Variants of a nanobody designed against transcriptional regulator WhiB

Target, transcriptional regulator WhiB: MENWRDHAMCRDEDPDLFFPIGNTGPALVQTEQAKAICHRCPVQTRCLEWAMDTGQAIGVWGGTSEAERRSLQRRRARAGRTPG

Starting nanobody, numbered sequentially: QVQLVESGGALVQPGGSLRLSCAASGFTISIAPMRWYRQAPGKEREWVAAINTRDGSTTYEDSVKGRFTISRDDARNTVYLQMNSLKPEDTAVYYCAAFGIGAHGSFADGGGAGHWGQGTQVTVSS

Folding the sequences together gives this model.
Amino acid sequence: MENWRDHAMCRDEDPDLFFPIGNTGPALVQTEQAKAICHRCPVQTRCLEWAMDTGQAIGVWGGTSEAERRSLQRRRARAGRTPG
Amino acid sequence: QVQLVESGGALVQPGGSLRLSCAASGFTISIAPMRWYRQAPGKEREWVAAINTRDGSTTYEDSVKGRFTISRDDARNTVYLQMNSLKPEDTAVYYCAAFGIGAHGSFADGGGAGHWGQGTQVTVSS
């Protein structure tokens, strides 16, 4: 439909699942649980693109952790600084 | 439109107490993860307390456990942070945050890392 979010698998899940707190062992486990749902999501790629384009720094989006998106953003920044 | 407004920050002596309020509008707080963060001068914003959306259970950063209590009042659409035994290192701007509002769980379109208030200053000094 018009809003890709209407097709997201996470709509029926506990919203807290996708917003782990901290970088400790329990938060890492929670992150992997959320990513597993995203990996089954029919709009995973669109979700990740939206999160990257809008700079979502917190939470699991499109099957990616906060750290993974920070790494992806750094790669984009370095590529943008590469001459021609 | 989602809005969060913090209040209750003040200057207080060590050992004192404060109660912060976070009044929410544009959504019902029972549908979103609600949290308190703080930012001391020259430091990055850090998480302080969270209240679970579905079961109301609470979690706290280690340095505030036993001293701070997060709670919510669904009838007033307001989240609170009761701060006891305040220490100089608690000096910071305190922010309320809501996550997951809209179609992605509870997330609405339009927000960076979530929705944040403007903050309320807490200063603990002799």
């Amino acid at each position: 439909m018009e809003n890709w979010r209407d097709h997201a698998m996470c709509r029926d899940e506990d919203p807290d699942l996708f917003f782990p707190i901290g970088n400790t062992g329990p938060a890492l486990v929670q992150t992997e649980q959320a990513k597993a749902i995203c990996h089954r999501c029919p709009v995973q790629t669109r979700c990740l693109e939206w999160a990257m384009d809008t700079g979502q720094a917190i939470g699991v989006w499109g099957g990616t952790s906060e750290a993974e998106r920070r790494s992806l953003q750094r790669r984009r920044a370095r590529a943008g600084r590469t001459p021609g | 439109q989602v809005q969060l407004v913090e209040s209750g920050g003040a200057l207080v002596q060590p050992g004192g107490s404060l109660r912060l309020s976070c009044a929410a509008s544009g959504f019902t707080i029972s549908i979103a993860p609600m949290r308190w963060y703080r930012q001391a001068p020259g430091k990055e914003r850090e998480w302080v307390a969270a209240i679970n959306t579905r079961d109301g259970s609470t979690t706290y950063e280690d340095s505030v456990k036993g001293r701070f209590t997060i709670s919510r009042d669904d009838a007033r659409n307001t989240v609170y942070l009761q701060m006891n035994s305040l220490k100089p290192e608690d000096t910071a701007v305190y922010y309320c945050a809501a996550f997951g509002i809209g179609a992605h769980g509870s997330f609405a379109d339009g927000g960076g890392a979530g929705h944040w208030g403007q903050g309320t200053q807490v200063t603990v000094s002799s």

All structures and binding outcomes here are computed rather than measured.

(1) P33Y, in the binder's CDR1, is a predicted loss for binding. In the parent (the best design so far, initially the starting nanobody), P33 rests against target P15 and D16. With tyrosine, no reliable binding pose emerges, possibly because the ring needs more room than this site offers. Proline stays.

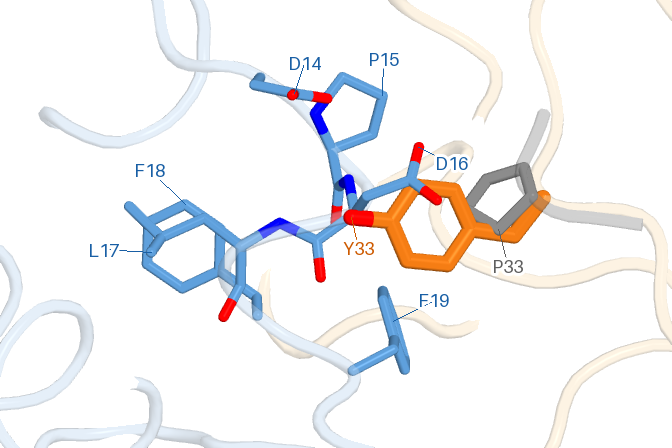
P33Y is overlaid on the parent's pose near target P15, D16 and F19, with the old side chain gray, the new one orange and target residues blue. Here and below, any dashes link polar atoms that lie close in one sampled model; the description keeps to bonds found in a majority of the models.

(2) The next design carries H104V in CDR3, and predicted affinity is maintained. Histidine contacts target C10 and W61, whereas valine reaches only C10, which suggests that this contact with W61 contributes little. The parent keeps H104.

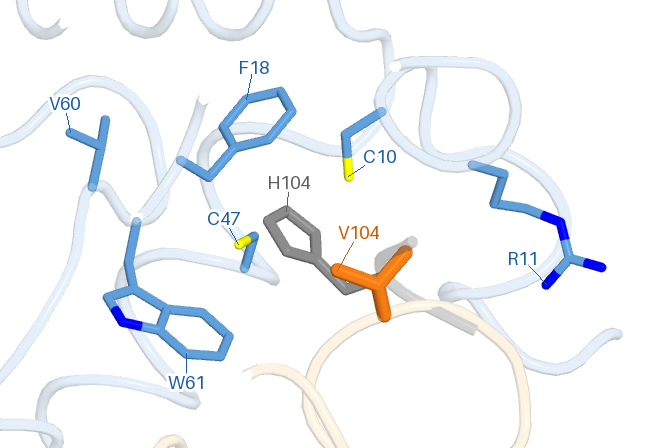
H104V is shown with target C10, R11 and W61.

(3) With S106M in CDR3, the complex is expected to be about as stable as before. Serine grazes target P15 and methionine grazes target R5, so the longer side chain appears to find no useful packing. The edit is not kept.

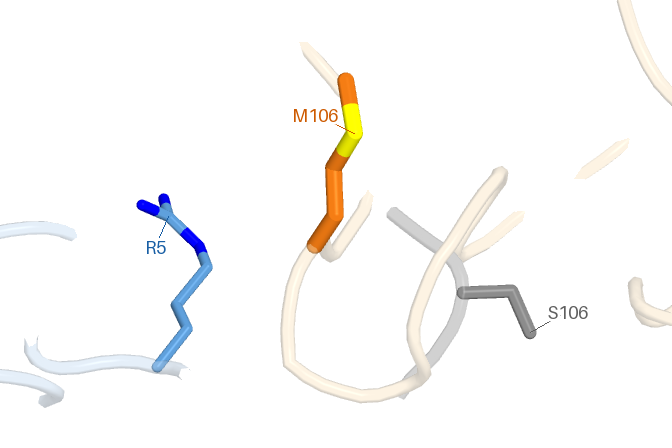
S106M appears beside target R5, with the parent overlaid on the new pose.

(4) For P33R, predicted binding is down. Proline's fit against target P15 and D16 gives way to a complex that cannot be modelled with confidence. Arginine could in principle pair with the acidic D16, but its bulk or the loss of proline's rigidity may matter more. P33 stays.

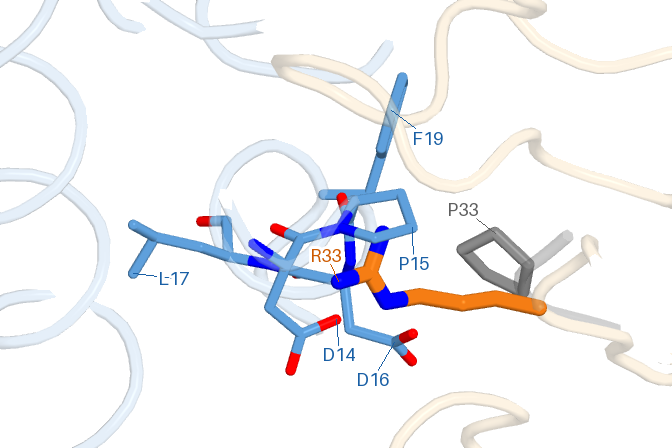
P33R is overlaid on the parent's pose near target D14, P15 and D16.

(5) G102A, in CDR3, is a predicted gain for binding. Glycine has no consistent target contact, while alanine packs against target W4 and W61 and hydrogen-bonds through its backbone to target R5. The pose shifts: binder I101 now meets target C10, P15 and F18, and binder H104 leaves C10 and W61. The added methyl group probably suits the tryptophan surface while restricting the loop's flexibility. This design becomes the parent.

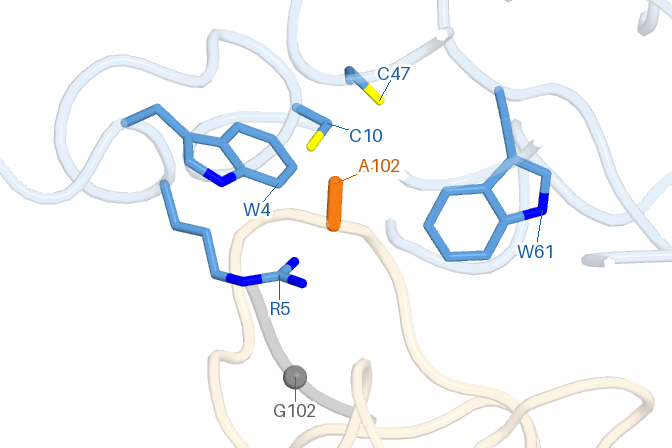
G102A is shown with target W4, R5 and W61, the earlier binder overlaid on the new pose.

(6) The neighbouring edit is A103S, and modelled affinity holds. Alanine contacts target C10 and R11, with a backbone hydrogen bond to R11. Serine retains only the R11 packing, while binder R54 gains a contact with target E13 that may offset the losses. The parent is unchanged.

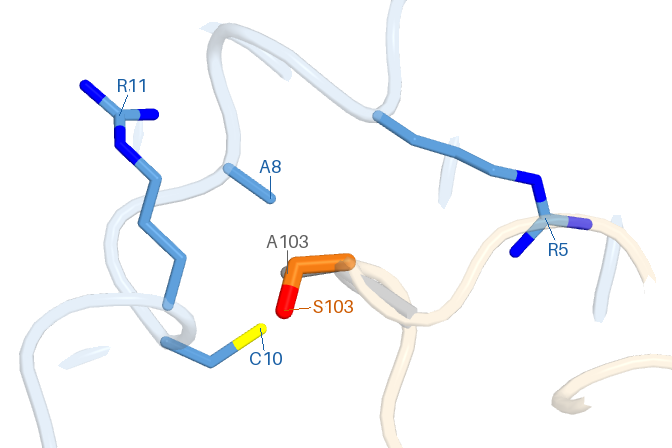
A103S is shown with target R5, A8, C10 and R11.

(7) If the binder acquires G111L in CDR3, the predicted stability of the complex is much the same. Glycine's marginal contact with target Q56 disappears, and leucine finds no steady partner. Binder A113 gains packing against target I58 without evident benefit. G111 stays.

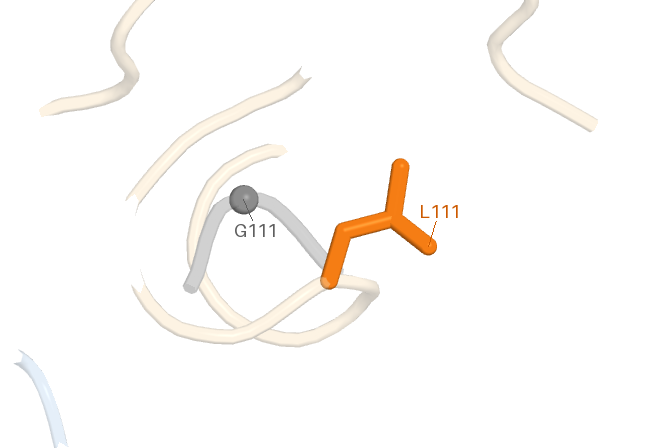
G111L is shown with no target residue near enough to draw.

(8) For A102Q, computed binding is sharply down. Alanine sits against target W4 and W61 and bonds to target R5, but the glutamine design has no dependable pose. A longer, polar side chain probably cannot fit where the methyl group does. The parent keeps A102.

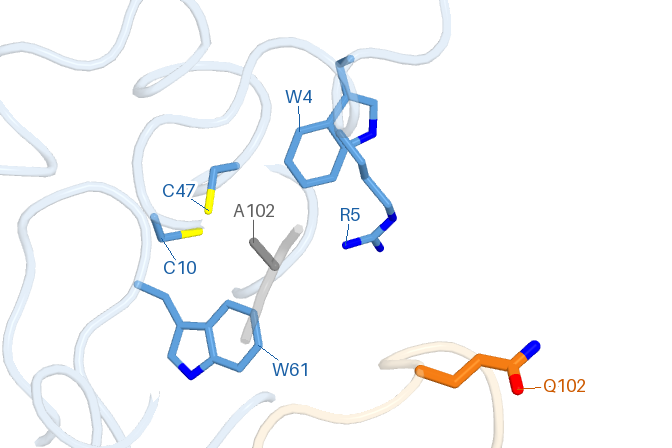
A102Q is overlaid on the parent's pose near target W4, R5 and W61.

(9) P33L is a loss for modelled binding. Leucine preserves the contacts with target P15 and D16 and adds target F19, so the contacts alone do not explain the result. Together with the tyrosine and arginine designs, it suggests a preference for proline's compact, rigid ring, which is retained.

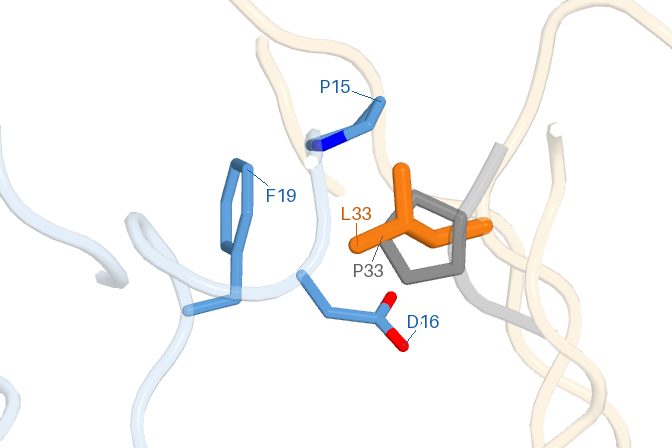
P33L is shown with target P15, D16 and F19.

(10) This design carries R54T in CDR2, and predicted affinity is maintained. Arginine lies against target D14, and threonine hydrogen-bonds to the same residue. A positive charge seems unnecessary here despite the acidic surroundings. The edit is not carried forward.

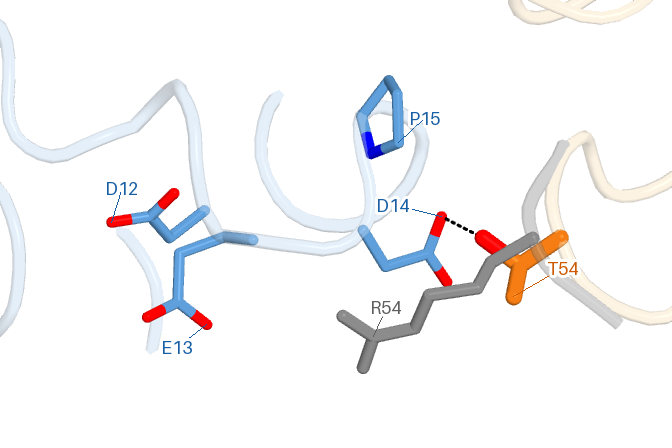
R54T is shown with target D12, E13, D14 and P15.

(11) With G112N in CDR3, the complex is expected to be more stable. Glycine's backbone hydrogen bond to target Q56 is lost, and asparagine only brushes target W50 and Q56. However, binder G111 takes up a backbone bond to Q56, and binder A108 and A113 settle against target W50 and W61, respectively. These changes appear to outweigh a lost salt bridge between binder D109 and target R5. This design, carrying G102A and G112N, becomes the parent.

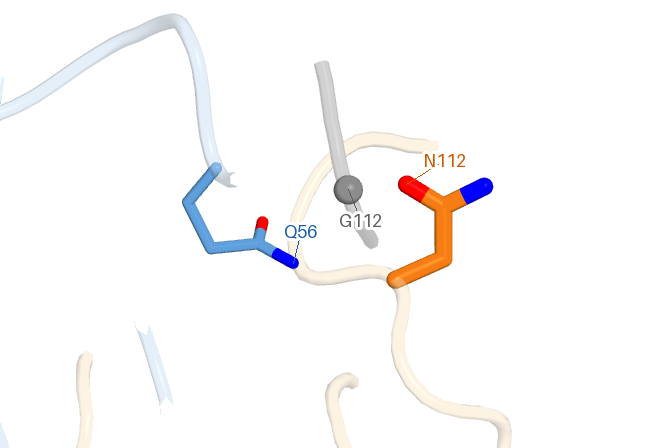
G112N is shown beside target Q56.

(12) For A102G, which restores the starting residue, predicted binding is down. The contacts with target W4, R5 and W61 vanish, and binder I101 loses target C10, P15 and F18. This mirrors design 5 and supports the inference that alanine helps position its neighbour. A102 stays.

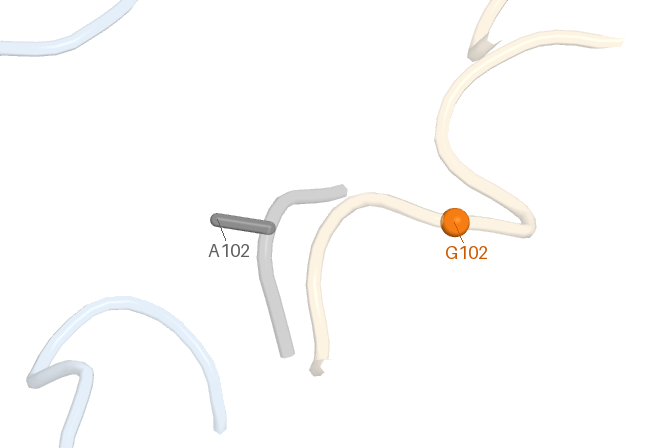
A102G is shown with the parent overlaid on the new pose and no target residue near enough to draw.

(13) A103Q is a large predicted loss for binding. Glutamine contacts target W61 but gives up alanine's packing against target C10 and R11 and its backbone bond to R11. Binder I101 again loses target C10, P15 and F18, suggesting that the larger residue displaces this part of the loop. The edit is dropped.

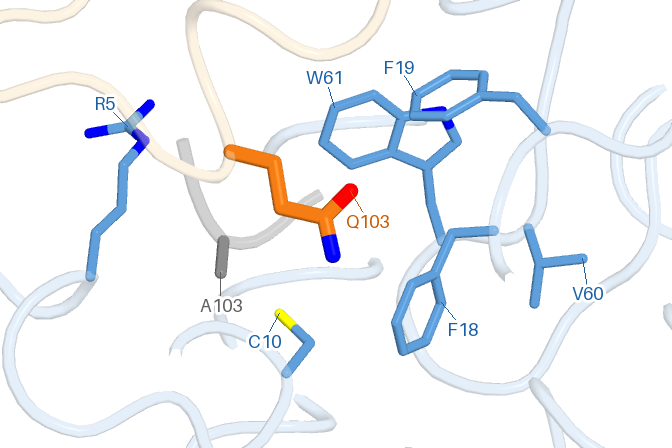
A103Q is shown with target C10, F18 and W61, the parent overlaid on the new pose.

(14) The next design carries A103R, and computed affinity is much worse. Arginine lies against target P15 and W61 instead of C10 and R11, and binder I101 loses the same contacts as in design 13. Since serine is tolerated, size is a likelier cause than polarity. The parent keeps A103.

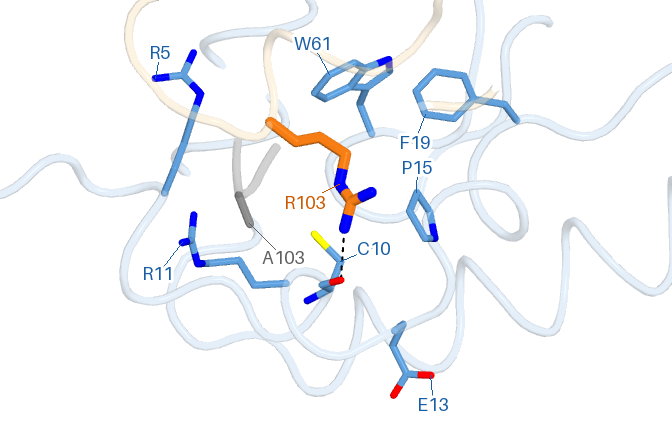
A103R is shown with target C10, R11, P15 and W61.

(15) If the binder acquires G114T in CDR3, the modelled complex is more stable. Glycine skims target Q56, threonine lightly touches both Q56 and target I58, and binder A103 loses its contact with target C10. These contacts do not account for the gain, though the branched side chain may stiffen the loop. The edit joins G102A and G112N in the parent.

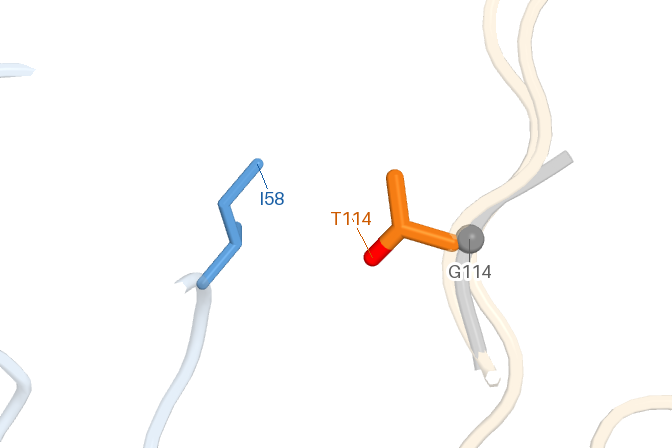
G114T is shown beside target I58.

(16) For R54V, predicted binding is flat. In this parent, arginine contacts target D14 and hydrogen-bonds to the backbone of target E13. Valine keeps only the D14 contact, so both the bond and the charge appear dispensable. The parent is unchanged.

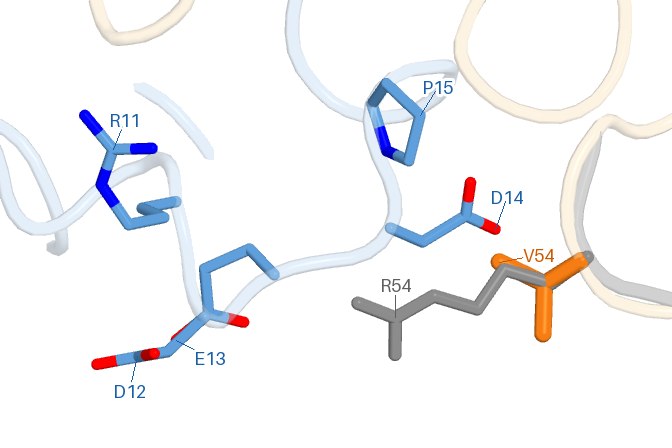
R54V is shown with target E13, D14 and P15.

(17) F99H, in CDR3, is neutral for predicted binding. Both side chains pack against target F19 and I58, suggesting that a smaller, more polar aromatic ring can serve this hydrophobic surface about as well. F99 stays.

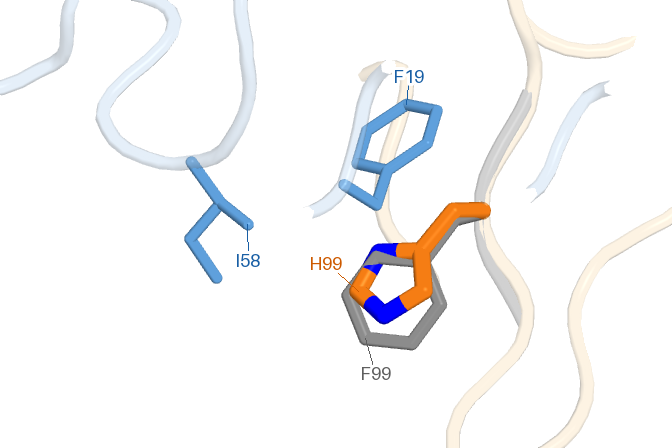
F99H is shown with target F19 and I58.

(18) This design carries G100V in CDR3, and modelled affinity is maintained. Either residue makes only glancing contact with target F19 and W61. Binder A103 regains target C10 while binder A108 loses target W50, changes that may cancel. The edit is not kept.

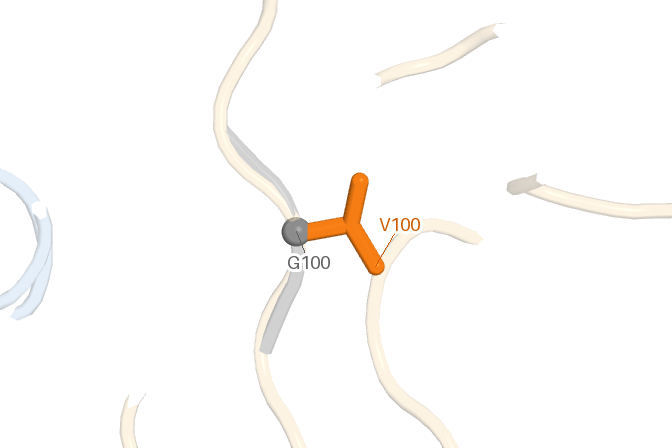
G100V is shown with no target residue within drawing range.

The best overall is design 15, which combines G102A, G112N and G114T. Its interface is modelled with confidence, and it is predicted to bind far better than the starting nanobody.

Final sequence: QVQLVESGGALVQPGGSLRLSCAASGFTISIAPMRWYRQAPGKEREWVAAINTRDGSTTYEDSVKGRFTISRDDARNTVYLQMNSLKPEDTAVYYCAAFGIAAHGSFADGGNATHWGQGTQVTVSS

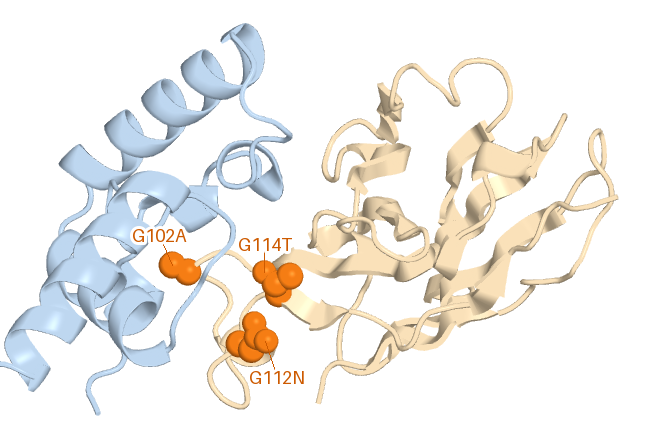
The final complex has the target in pale blue, the binder in pale orange and the side chains that differ from the start as orange spheres.

Against WhiB, the predictions favor a CDR3 that fits closely onto the target's hydrophobic surface. Binder I101 supplies an aliphatic side chain for target C10, P15, F18 and F19. Position 102 does best with alanine against target W4 and W61, and position 103 needs a small residue, alanine or serine, beside target R11. Phenylalanine or histidine at 99 covers target F19 and I58. Asparagine at 112 and threonine at 114 are preferred to glycine, probably for their effect on a loop that also brings binder A108, G111 and A113 to target W50, Q56 and W61.

Outside CDR3, the predictions favor proline at 33 against target P15 and D16. In the final model, binder R35, N52 and T53 make polar bonds to target D14 or D16, and binder W47 meets target I21, although no edit tests these positions. The substitutions tried at binder 54, 100, 104, 106 and 111 make little difference. The choices to avoid are bulky replacements for P33, glycine or glutamine at 102, and long side chains at 103.